# Designing a nanobody against a bacterial phosphoesterase

The target is a bacterial phosphoesterase, possibly a single domain of the full protein.

Target sequence: MKIAIVSDSHDNLATLEKAFSYLNKEGIKTVVHCGDVCAPGTLKEISRLFPGEIHLVFGNVDGDQYSMLKAREEGKLPNVKFYGDSGELDIDGRRIAFCHKPLPAQGLAASGKYDLVFYGHTHQPGEEKTGKCRLVNPGTLAGMFSKATFAVYDTKTDKLELKLVEKLQESKN

Starting nanobody (VHH) sequence: EVQLVESGGGLVQAGESLRLSCAASGSTSGIFAMGWYRQPPGKQREGVAAIYDGDSTEYAESVKGRFAISKANAKNTVYLQMNSLRPEDTAVYYCKVLVDMKHYWGQGTQVTVSS

The site comprises target strand residues G126, E127, T149, L160 and L162 to L164, loop residues Q124, P125 and M144 to K147, and helix residues E166 and K167. Numbering runs sequentially along each chain, without an antibody scheme.

All structures and effects here are a structural model's predictions, plausible but untested by experiment. Each step changes the running best, initially the starting nanobody, which the model cannot place confidently on the target.

## 1. S56->I, T57->V and L98->I

What happens when two CDR2 hydroxyl groups give way to hydrocarbon and a CDR3 leucine is reshaped? None of these binder residues has established contacts.

Prediction: The variant scores below the running best. Its placement stays uncertain, so no contact explains the drop.

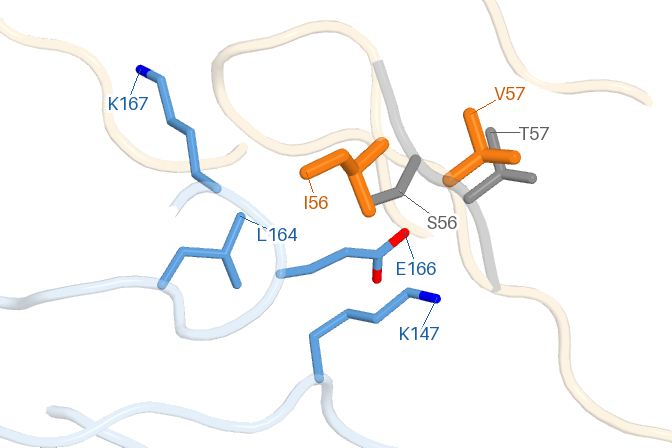
Binder changes S56->I and T57->V near target K147, L164, E166 and K167, with old side chains gray, new ones orange and target residues blue. The close-ups each come from a single predicted structure, whose polar contacts are dashed; a bond that most other predictions lack is treated as absent in the text.

## 2. D53->E

Does it matter if this CDR2 acid, with no known partner yet, grows by one carbon?

Prediction: The change is predicted to be harmless but brings no gain. The charge is conserved, the pose remains unsettled, and D53 stays.

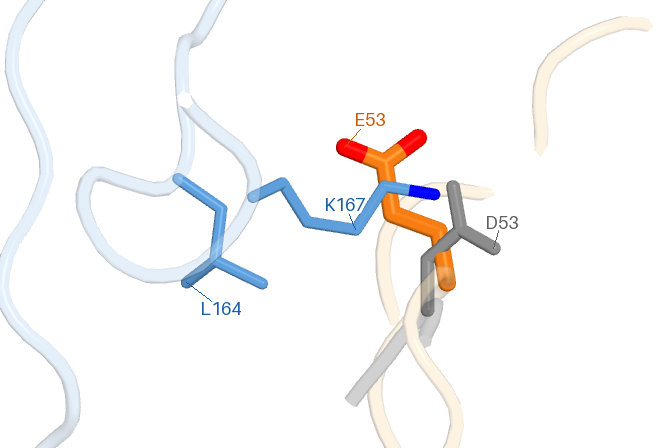
Binder D53->E beside target L164 and K167.

## 3. Y52->L, E58->L and K102->F

What if two CDR2 residues and one in CDR3, all without known contacts, become purely hydrophobic?

Prediction: The predicted effect is negative. No reliable pose emerges, and the three changes cannot be judged separately.

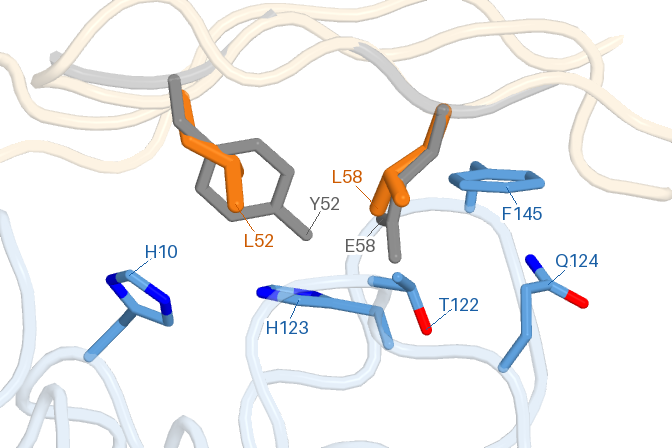
E58->L and Y52->L near target H10, T122, H123, Q124 and F145, with the old binder laid onto the new pose.

## 4. F32->I, Y52->W and S56->G

How does the still unplaced binder fare with one ring removed from CDR1, another enlarged in CDR2, and a serine trimmed away?

Prediction: It is a poorer predicted binder. The model again finds no dependable placement, leaving the cause open.

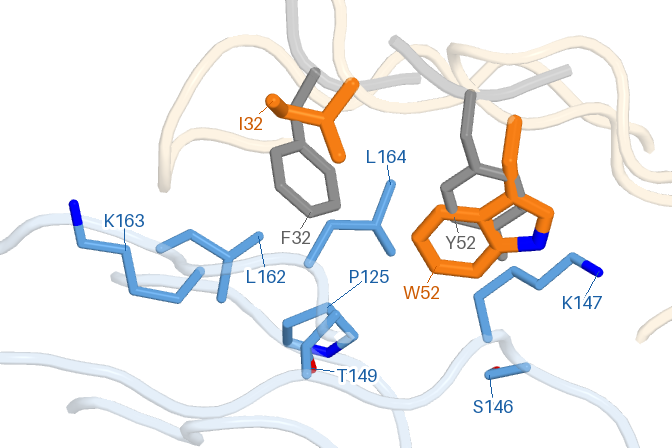
Y52->W and F32->I near target P125, S146, K147, T149 and L162 to L164.

## 5. D53->S

What follows when binder D53, its contacts still unknown, loses its charge?

Prediction: Predicted affinity falls, and the pose stays uncertain. Since glutamate is tolerated here and serine is not, the negative charge may matter.

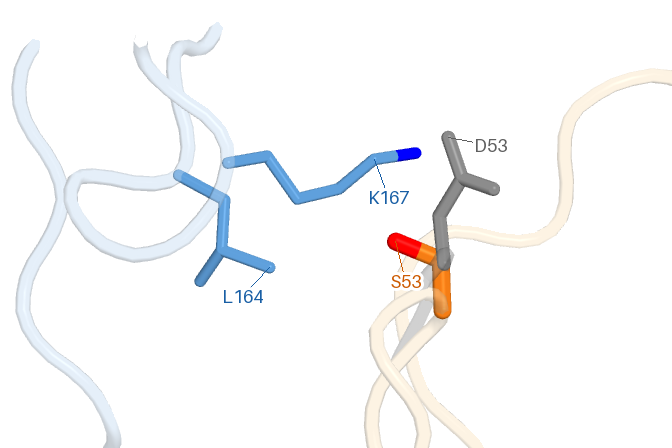
Binder D53->S beside target L164 and K167.

## 6. Y52->R and K96->R

What do arginines do in place of a CDR2 tyrosine and a CDR3 lysine, neither with defined contacts?

Prediction: The pair is predicted to be harmful, with no trustworthy pose to show why. The starting design remains the running best.

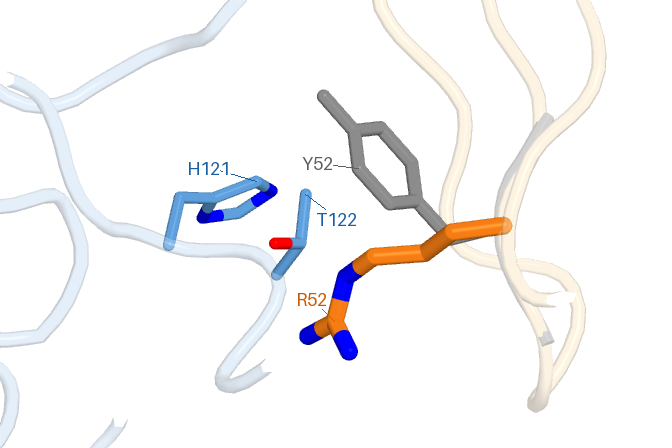
Y52->R near target H121 and T122, with the old binder laid onto the new pose.

## 7. E58->T and M101->N

What if a CDR2 acid and a CDR3 methionine, both without established partners, become small, neutral, polar residues?

Prediction: Predicted affinity rises sharply, and both changes are carried forward. The binder now has a confident pose. Its T58 hydrogen-bonds to the backbone of target F145 and packs against F145 and K147.

Binder N101 pairs backbone to backbone with target E127, makes a further hydrogen bond to E127 and another to the L160 backbone, and rests against E127 and L162. These bonds probably anchor both loops, though this step alone cannot divide the credit.

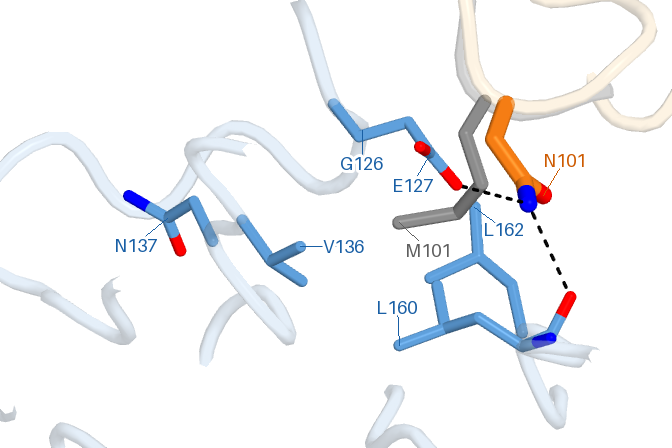
Binder M101->N among target G126, E127, V136, N137, L160 and L162.

## 8. N101->M

What does restoring methionine do where binder N101 bonds to target E127 and L160, with T58 left in place?

Prediction: The reversal scores below the running best. M101 keeps the backbone pairing and packs against target G126, E127, L160 and L162, but asparagine's other hydrogen bonds vanish. Binder Y37 also loses its bond to target Q124, and binder L98 its contact with P125.

Asparagine therefore contributes in its own right, probably through its amide. This variant differs from the start only by T58 and has a defined pose, suggesting that T58 helps settle the binder.

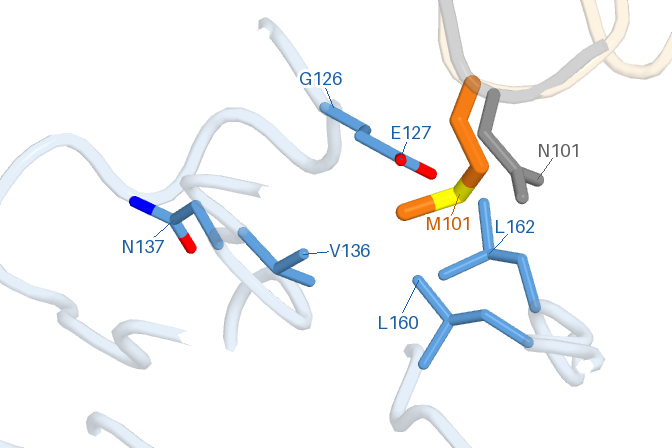
Binder N101->M among target G126, E127, V136, N137, L160 and L162.

## 9. N101->G

What happens if the side chain lying against target E127 and L162 is removed altogether?

Prediction: The predicted effect is strongly negative, and the model can no longer place the binder reliably. Glycine offers no side-chain bonds or packing, and its flexibility may loosen CDR3.

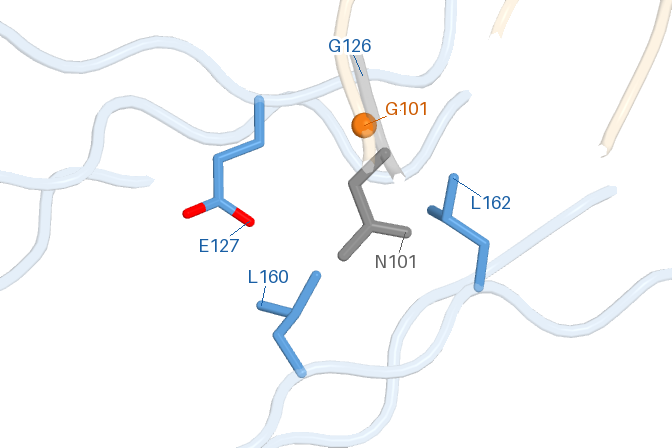
Binder N101->G near target G126, E127, L160 and L162.

## 10. N101->L

How does leucine, similar in size but nonpolar, compare with the asparagine bonded to target E127 and L160?

Prediction: Predicted affinity falls steeply. L101 retains the backbone pairing and touches target G126, L160 and L162, but makes no other hydrogen bonds. Binder K96 loses its bond to target Q124, and binder L98 leaves P125. Filling the space evidently does not replace the amide.

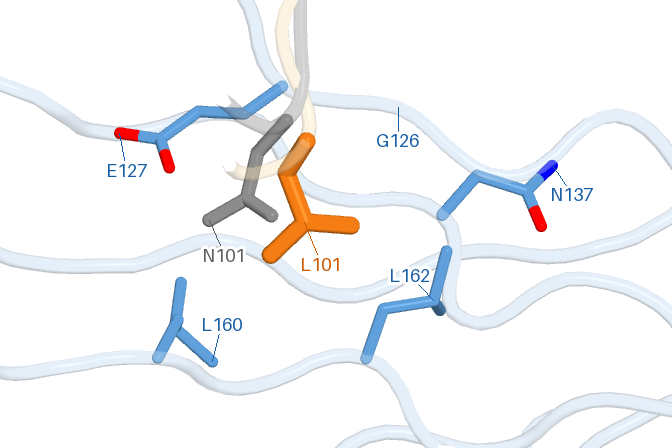
Binder N101->L among target G126, E127, N137, L160 and L162.

## 11. G54->S, D100->N and K102->R

Binder G54 and D100 have no steady target contact, and K102 only grazes target E127. What does changing all three do?

Prediction: The result is a better predicted binder and becomes the running best. In CDR2, S54 hydrogen-bonds to target E166 and packs against E166 and K167. In CDR3, R102 settles against E127, while N100 still has no steady partner.

A hydroxyl suits the acidic E166, and removing a negative charge may suit the surroundings of E127, but no change is tested alone.

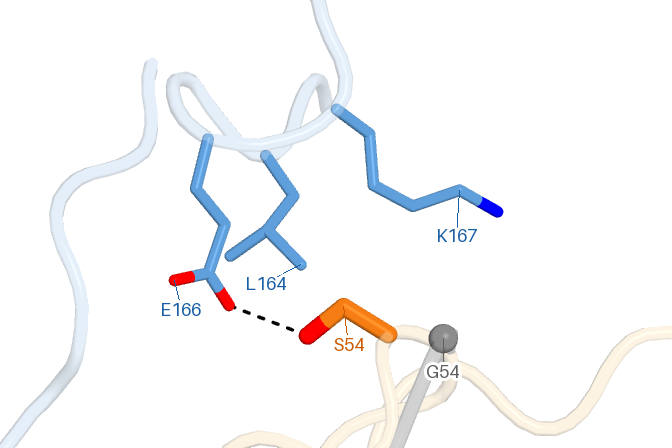
Binder G54->S beside target L164, E166 and K167.

## 12. H103->N

In CDR3, binder H103 hydrogen-bonds to the backbone of target P125. What does an amide do in place of its ring?

Prediction: The change is predicted to be helpful and is kept. N103 makes the same bond, while binder Y37 loses its bond to target Q124. The smaller side chain may fit more easily, but the contacts do not explain the gain.

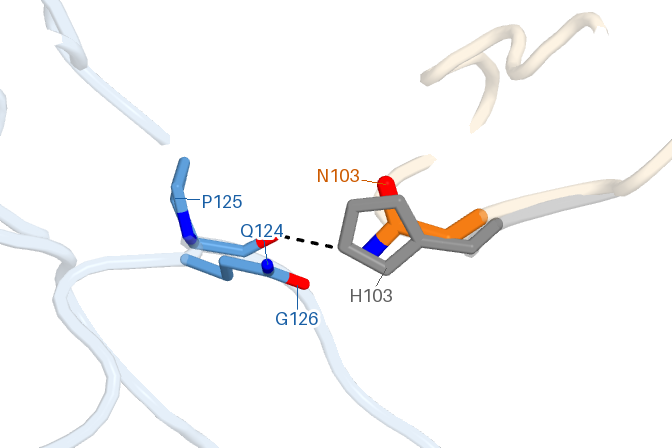
Binder H103->N beside target Q124, P125 and G126.

## 13. A33->S

Does adding a hydroxyl matter at a CDR1 alanine with no steady target contact?

Prediction: The variant scores above the running best and replaces it. S33 has no steady contact either, but framework residue Y37 now packs against target F145. The benefit is probably indirect, perhaps a small shift in how the binder sits.

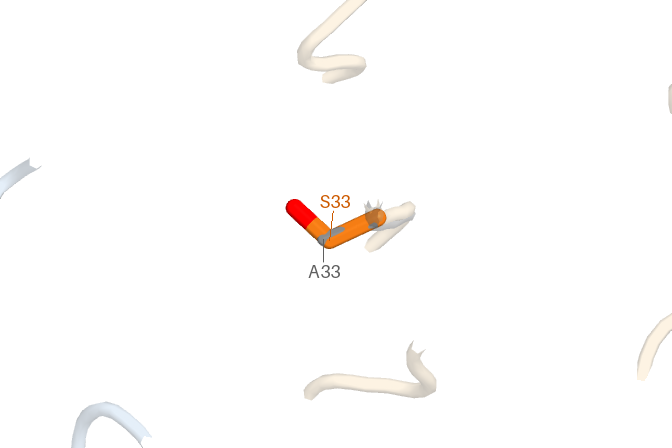
Binder A33->S, with no target residue close enough to be drawn.

## 14. L98->G

Binder L98 in CDR3 packs against target P125 and L162. What follows when its side chain goes?

Prediction: The variant is a far poorer predicted binder and has no dependable pose. Leucine probably supplies an important hydrophobic contact between these two nonpolar residues, and glycine may also make the loop floppier.

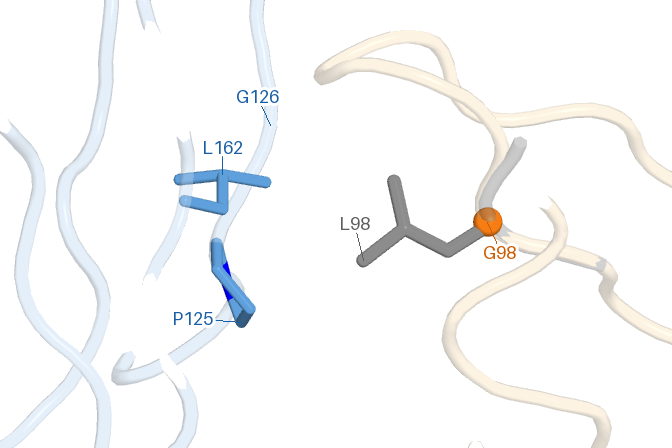
L98->G near target P125, G126 and L162, with the variant laid onto the earlier design's pose.

## 15. N101->Y

What does a large ring with a hydroxyl do where binder N101 bonds to target E127 and L160?

Prediction: The change is predicted to be very harmful. Y101 keeps the backbone pairing, bonds to the backbone of target N137, and packs against G126, E127, V136, A151 and L160 to L162. Yet asparagine's other bonds disappear, and binder L98 loses contact with L162. Broader contact apparently cannot make up for the compact amide, and the ring may displace the loop.

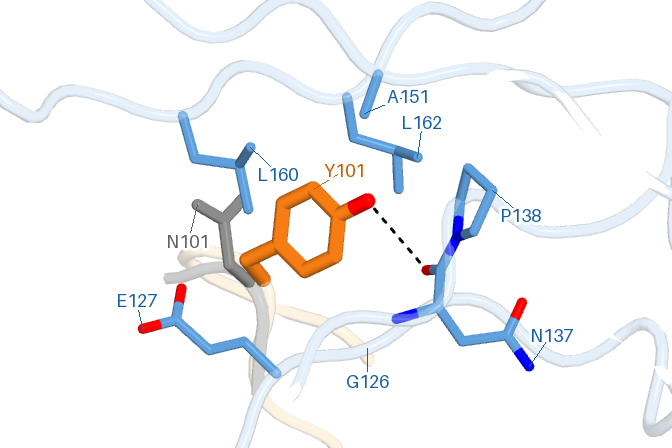
Binder N101->Y among target G126, E127, N137, P138, A151, L160 and L162.

## What does this target want from a binder?

The best design overall comes from step 13 and carries A33->S, G54->S, E58->T, D100->N, M101->N, K102->R and H103->N. It scores far above the start, with a confidently modelled interface.

Final sequence: EVQLVESGGGLVQAGESLRLSCAASGSTSGIFSMGWYRQPPGKQREGVAAIYDSDSTTYAESVKGRFAISKANAKNTVYLQMNSLRPEDTAVYYCKVLVNNRNYWGQGTQVTVSS

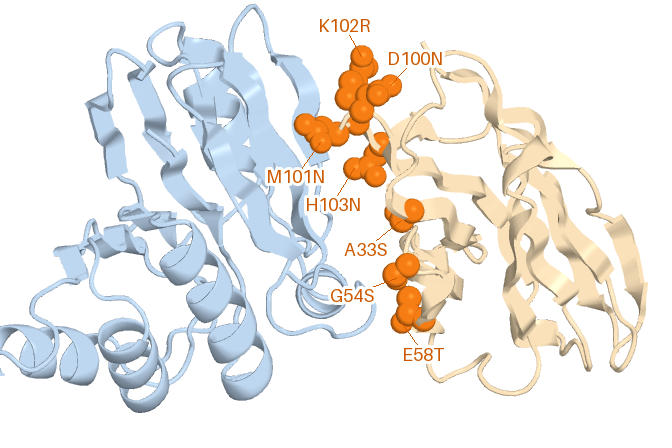
The whole final complex, with the target pale blue, the binder pale orange and side chains that differ from the start as orange spheres.

In CDR3, the predictions favor asparagine at binder position 101, bonding to target E127 and the L160 backbone. They also favor leucine at 98, against P125 and L162, and asparagine over histidine at 103, facing the P125 backbone.

In CDR2, they favor small hydroxyl side chains and an acid. Binder T58 bonds to the target's F145 backbone, S54 and S56 bond to E166, and the T57 backbone bonds to K147. Binder D53 forms a salt bridge with target K167, consistent with the earlier preference for a negative charge.

Aromatic residues complete the modelled interface, though none is tested alone. Binder F32 lies against target T149 and L162 to L164, Y52 against K147 and L164 with a bond to the K147 backbone, and Y37 against Q124 and F145. Serine at binder position 33 seems to help indirectly.

The predictions argue against glycine at 98 or 101, hydrophobic or bulky replacements at 101, and removing the charge at 53. Overall, they favor precisely placed hydrogen bonds around a hydrophobic patch centred on target L162.